Substitutions in a minibinder against a DUF4440 domain-containing protein

The target was a DUF4440 domain-containing protein from Alphaproteobacteria. Its site was a patch of beta strands and neighboring loops, mixing aromatic and charged side chains.

Target sequence: MGFQDDLTAAATEELDRAMSLGWAQLSKHTPWGDTFEGFTPEGREVCFERAYMWEGGSGGDIRVEVSVYEPRAFEDGVRLTRMITKDGSDG

Starting binder, 93 residues: PVQEIEIEDEDGNVLLELRQEGGVFDYERKAPDGLYVTPVSFRPAEDDPNVIEIEAEVRNRDGDVVLEIEADLELDDDGNVVDVEAEVERVPQ

Predicted complex (target, then binder):
Amino acid sequence: MGFQDDLTAAATEELDRAMSLGWAQLSKHTPWGDTFEGFTPEGREVCFERAYMWEGGSGGDIRVEVSVYEPRAFEDGVRLTRMITKDGSDG
Amino acid sequence: PVQEIEIEDEDGNVLLELRQEGGVFDYERKAPDGLYVTPVSFRPAEDDPNVIEIEAEVRNRDGDVVLEIEADLELDDDGNVVDVEAEVERVPQ
């Protein structure tokens, strides 16, 4: 697995986890963001940044972002963004 | 109403811009070339759910933290920002 694919896999796992909570759960914590260290599927040591932010007003759409990067190589990292809507959430 | 708050270093360079519009909280990283703002984290304060605590770092191209940013956003009952307290501290190299 290539470097970018490895980071993307890590970010996708965190993004999918957040998206699986659904709008109702995410809205209870929005706006919210944290940062933590962890490992990619290939074992690379990375930083994760996660954030839930209102996109169209409090109680509206929620933008979920996950960034994954090696600590000294932020600019070479990966950022994935997904929108979840109140009416369009899974379930 | 729209709220735009700029967090600046001691030289007046904008590092992070916070925006609140119609109950929407967002931010934008604005550090000068050669520096960047990461990580950024925020959460409601443990002892006051109407306060959002924000923490961020400013790093150079080698990834060293050169400044630390801490800010508290105080919200009213309608979710509007009514006060901002921010501190930017130089990190010794």
């Amino acid at each position: 697995m290539g470097f970018q694919d490895d980071l993307t896999a890590a970010a996708t796992e965190e993004l999918d986890r957040a998206m699986s909570l659904g709008w109702a759960q995410l809205s209870k914590h929005t706006p919210w963001g944290d940062t933590f260290e962890g490992f990619t599927p290939e074992g690379r040591e990375v930083c994760f940044e996660r954030a839930y932010m209102w996109e169209g007003g409090s109680g509206g759409d929620i933008r979920v972002e996950v960034s994954v990067y090696e600590p000294r190589a932020f600019e070479d990292g990966v950022r994935l963004t997904r929108m979840i809507t109140k009416d369009g959430s899974d379930g | 109403p729209v709220q735009e708050i700029e967090i600046e270093d001691e030289d007046g360079n904008v590092l992070l811009e916070l925006r609140q519009e119609g109950g929407v909280f967002d931010y934008e990283r604005k550090a000068p070339d050669g520096l960047y703002v990461t990580p950024v984290s925020f959460r409601p304060a443990e002892d006051d759910p109407n306060v959002i605590e924000i923490e961020a770092e400013v790093r150079n191209r080698d990834g060293d933290v050169v400044l630390e940013i801490e800010a508290d956003l105080e919200l009213d009952d309608d979710g509007n920002v009514v006060d901002v307290e921010a501190e930017v501290e130089r990190v010794p190299q």

All structures and binding effects here were computed, and none has been checked by experiment.

In the starting model, binder F42 lay against target P31, W32, G33 and M53, while binder D26 and R29 formed salt bridges with target R63 and E49, respectively. Each mutant was built on and compared with the template, meaning the best design up to that point. All substitutions are in the binder.

1. Introduced into the starting binder, Y36F+P39G produced a predicted gain in binding. Strand residue Y36 had rested on target F74, and F36 reached E75 as well. In the nearby loop, P39 had leaned on target T35, whereas G39 made backbone hydrogen bonds to target E49 and Y69. Binder T38 gave up its hydrogen bonds to those residues and settled against Y69. Glycine offers an amide NH and flexibility that proline lacks, which may have allowed this rearrangement, but neither substitution was tested alone. The double mutant became the template.

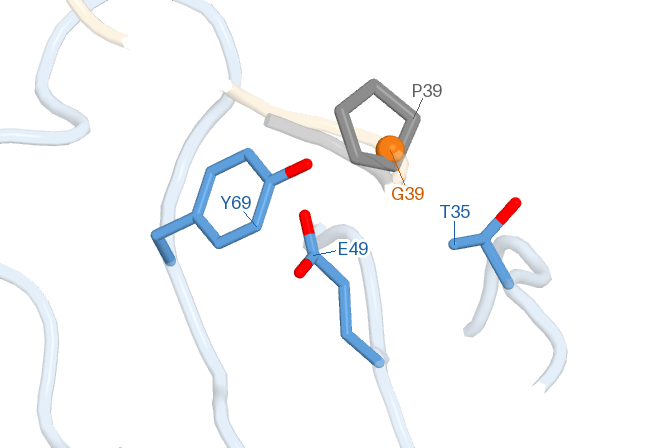
P39G near target T35, E49 and Y69, with the old side chain in gray, the new one in orange and target residues in blue. Here and below, any dashes link polar atoms that lie close in one sampled model; a bond that most other predictions lack is treated as absent in the text.

2. With D26L, predicted binding suffered. The strand aspartate had formed a salt bridge with target R63, while leucine found no lasting partner. The two are broadly similar in shape, so the missing negative charge was the likely cause. D26 stayed.

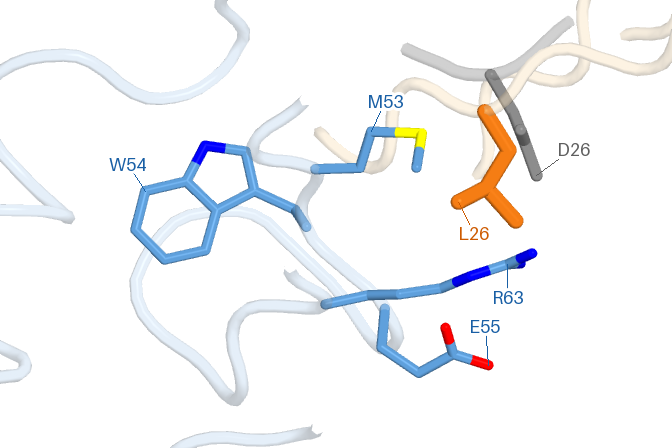
D26L with target M53, W54, E55 and R63.

3. After F25L, the modeled affinity was lower. F25, on the same strand, had rested against target P31, but leucine only grazed target M53. Aromatic faces stack well against proline rings, and the smaller aliphatic side chain apparently could not stand in. F25 was kept.

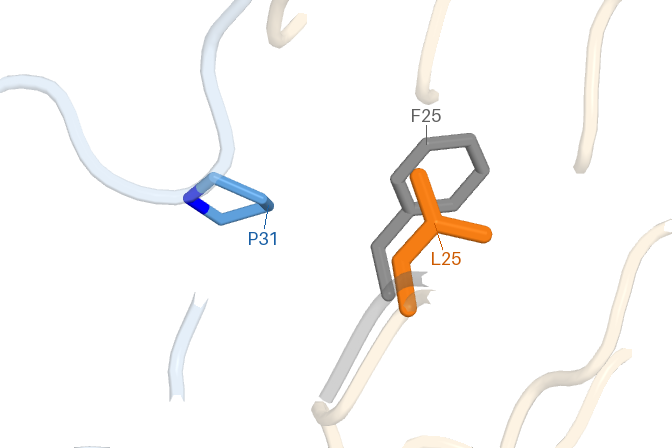
F25L beside target P31.

4. Applied to the template, G34D was predicted to be beneficial. Neither glycine nor aspartate at this loop position made a steady contact with the target, although binder R29 gained one with target F74. An indirect effect through the loop's shape was possible, but the contacts did not establish a cause. G34D was carried forward.

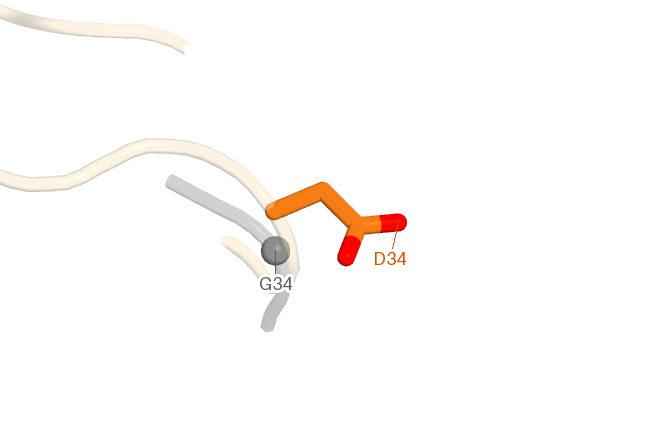
G34D, with no target residue close enough to be drawn.

5. Introducing G63D produced a predicted loss in binding. Both loop residues only brushed target P71 and R72, and the aspartate formed no salt bridge with that arginine. Elsewhere, binder P44 and I52 gained contact with target P31, but the binder's F36 lost target E75, and its T38 and G39 lost their contacts with target Y69. This suggested an unfavorable shift in how the binder sat. G63 remained.

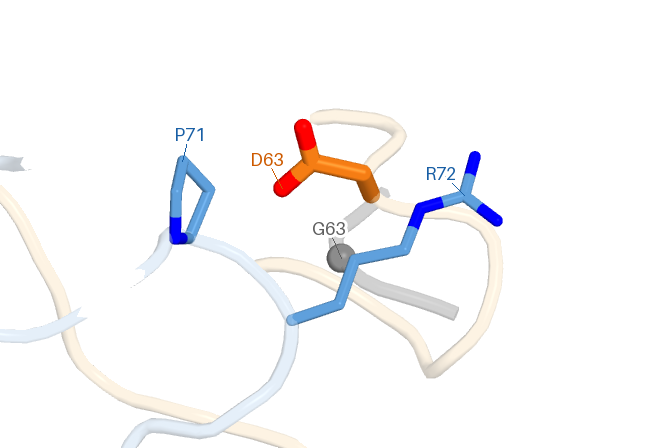
G63D next to target P71 and R72.

6. In the case of Y27R, predicted binding suffered badly. The strand tyrosine had only marginal contact with target M53 and E65, yet with arginine the complex could not be placed reliably. A flexible, charged side chain may have been a poor replacement for a ring near the methionine, though there were no trustworthy new contacts to confirm that. Y27 was retained.

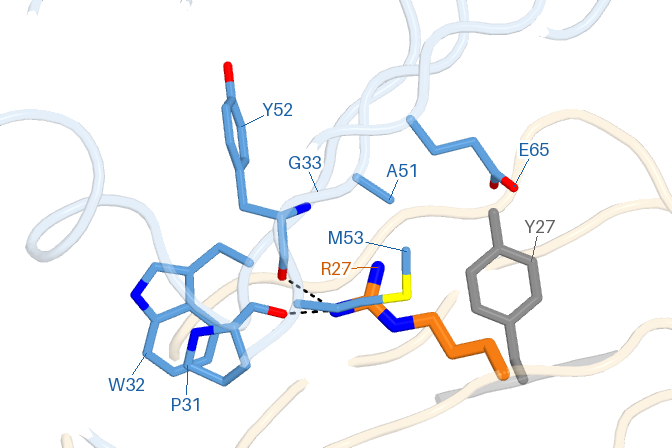
Y27R with target P31, W32, G33, A51, Y52, M53 and E65.

7. After S41H, the computed affinity was far lower. Serine had lightly touched target G33 and D34, and the histidine mutant had no dependable binding arrangement. This strand position adjoined binder F42, whose backbone hydrogen-bonded to target G33, so a ring may have been too bulky where the chains ran so close. The template kept S41.

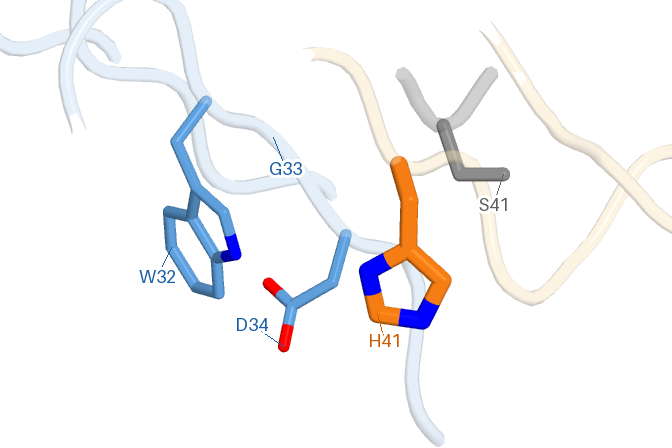
S41H alongside target W32, G33 and D34.

8. V40Y was predicted to be strongly detrimental to binding. The loop valine had made a backbone hydrogen bond to target T35, while the tyrosine mutant's placement was uncertain. Tyrosine has the same backbone groups, so its larger side chain presumably crowded the interface or altered the loop. V40 stayed.

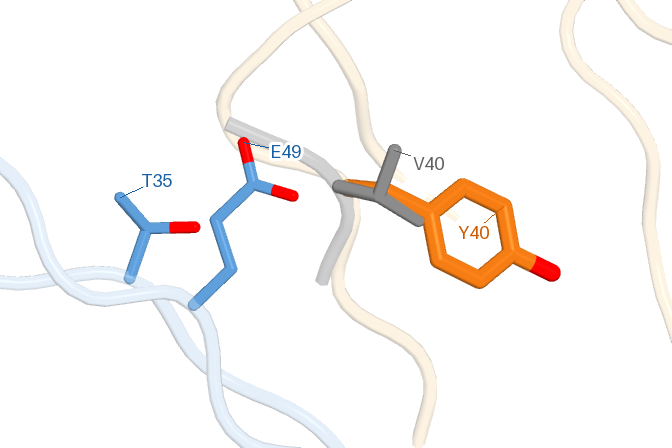
V40Y near target T35 and E49.

9. Put into the template, G39Y produced a predicted loss in binding. Tyrosine preserved glycine's backbone hydrogen bonds to target E49 and Y69, lay against target T35 and C47, and added a hydrogen bond to target E37. The contacts therefore did not explain the loss. Perhaps the loop paid a conformational price for carrying a side chain here. G39 was kept.

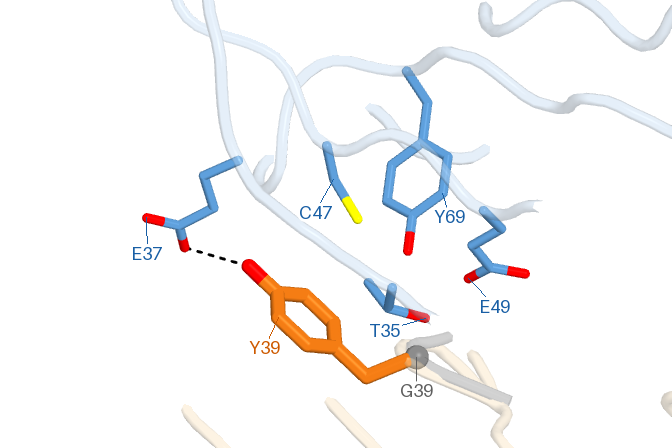
G39Y among target T35, E37, C47, E49 and Y69.

10. With G39H, modeled binding suffered severely. Histidine rested on target T35, but the backbone hydrogen bonds to target E49 and Y69 disappeared, as did binder T38's contact with Y69. Those losses could explain why it fared worse than tyrosine, and both results fitted a loop best served by glycine. The template was unchanged.

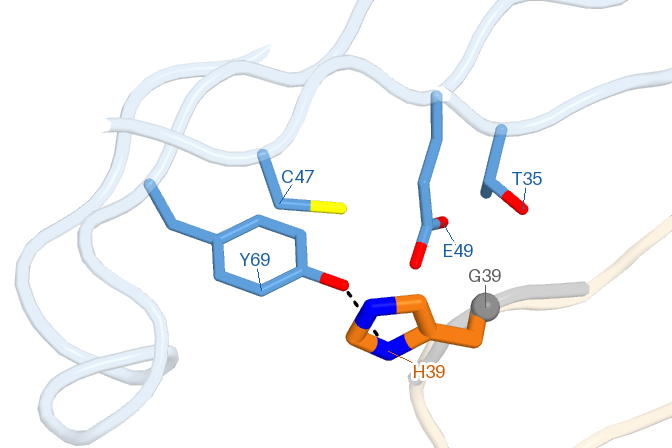
G39H with target T35, C47, E49 and Y69.

11. After I52F, the predicted affinity was higher. The strand isoleucine had no steady target contact, whereas phenylalanine reached target P31, already flanked by binder F25 and F42. Binder V24 also gained contact with target S58. The longer, flat side chain probably completed an aromatic cluster around the proline. This mutant became the template.

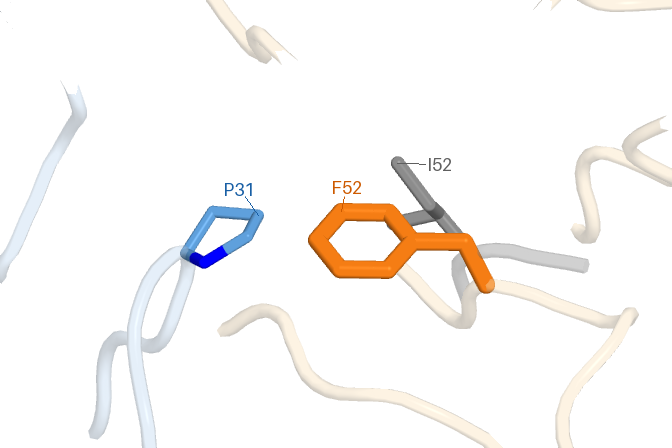
I52F beside target P31.

12. Applied to this template, I54F was predicted to be about neutral. It was the same exchange two positions along the same strand, but neither residue engaged the target steadily. An extra ring seemed to offer little without a partner in reach. I54 remained.

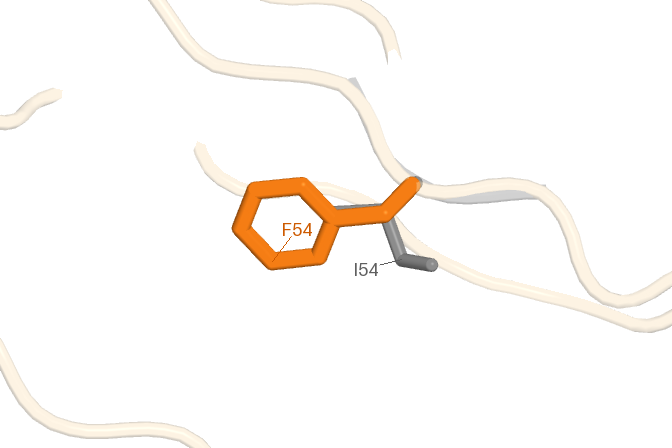
I54F, with no target residue near enough to be shown.

13. Introducing F42Y produced a loss in computed binding. Phenylalanine had nestled against target P31, W32, G33, A51 and M53. Tyrosine kept the contacts with P31 through G33, including the backbone hydrogen bond, but lost A51 and M53. The hydroxyl probably suited the nonpolar end of this pocket poorly, since it needs extra room and is costly to bury unpaired. F42 was retained.

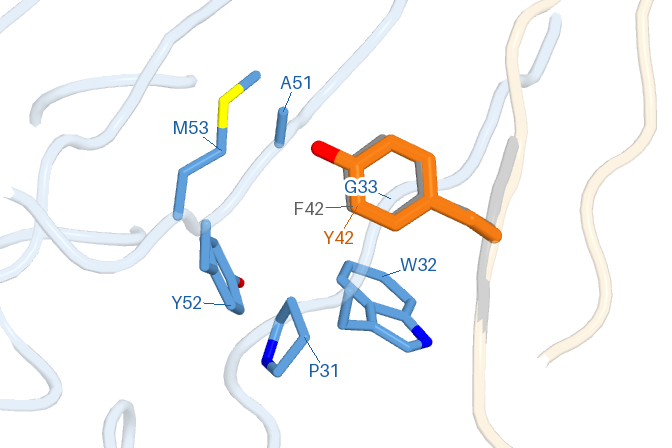
F42Y with target P31, W32, G33, A51, Y52 and M53.

14. As for R29Y, predicted binding suffered heavily. The strand arginine had formed a salt bridge with target E49, despite sitting near the like charge of target R79. Tyrosine made only glancing contact with E49, and binder V24 lost target S58. The salt bridge appeared to be worth much more than any relief from repulsion. R29 stayed.

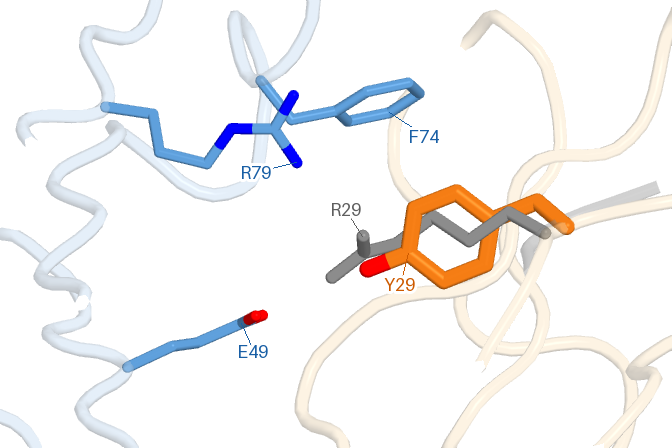
R29Y near target E49, F74 and R79.

15. After G39L+P44A, the expected affinity was far lower. G39 had supplied backbone hydrogen bonds to target E49 and Y69, and strand residue P44 had just skimmed target P31. The double mutant gave no reliable model of the complex. Earlier results at position 39 cast suspicion on leucine, but this mutant alone could not separate the substitutions. Neither was adopted here.

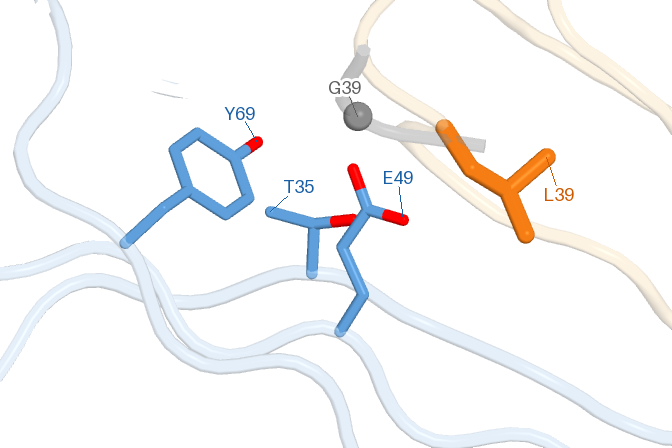
G39L with target T35, E49 and Y69.

16. Applied alone, P44A was predicted to be beneficial. Alanine lost proline's faint contact with target P31, and binder D62 lost its backbone hydrogen bond to target R72, so the contacts did not explain the gain. Proline often fits poorly in strands, and replacing it may have relaxed the backbone. The result also pointed to G39L as the source of the previous mutant's loss. P44A was kept.

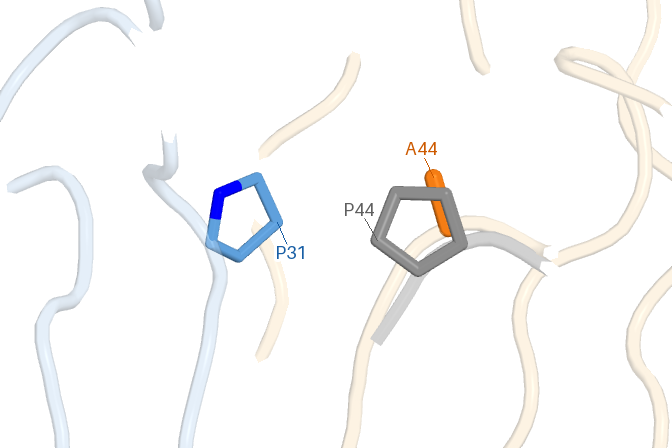
P44A next to target P31.

The best design overall was mutant 16, carrying G34D+Y36F+P39G+P44A+I52F. Its predicted binding was far better than the starting binder's, and its interface was modeled with confidence.

Final binder: PVQEIEIEDEDGNVLLELRQEGGVFDYERKAPDDLFVTGVSFRAAEDDPNVFEIEAEVRNRDGDVVLEIEADLELDDDGNVVDVEAEVERVPQ

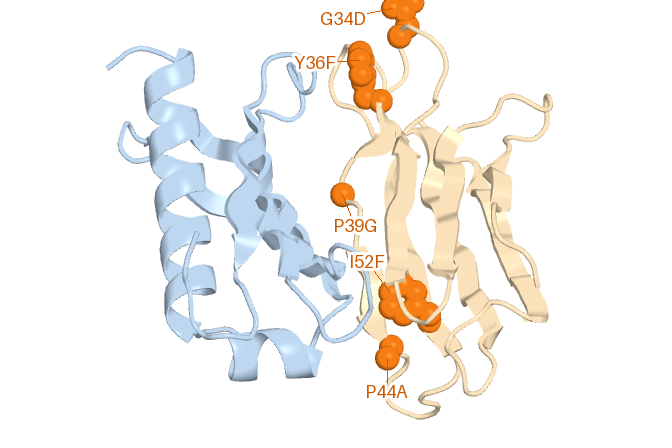
The final complex, with the target in pale blue, the binder in pale orange and side chains that differ from the start as orange spheres.

For this target, the predictions favored phenylalanines at binder positions 25, 42 and 52 around target P31, with F42 also reaching target A51 and M53. They favored a negative charge at binder 26 for target R63, a positive one at binder 29 for target E49, and glycine at binder 39, its backbone bonded to target E49 and Y69. In the final model, binder F36 and T38 covered target F74, V24 met target W54, and R61 paired with target E75, though their individual contributions were not isolated. Binder D34 and A44 were preferred without any steady contact.

The changes to avoid, by the same predictions, were removing either tested salt bridge, shrinking binder F25, adding a hydroxyl to F42, putting bulky side chains at binder positions 39 to 41, and placing arginine at 27 or aspartate at 63.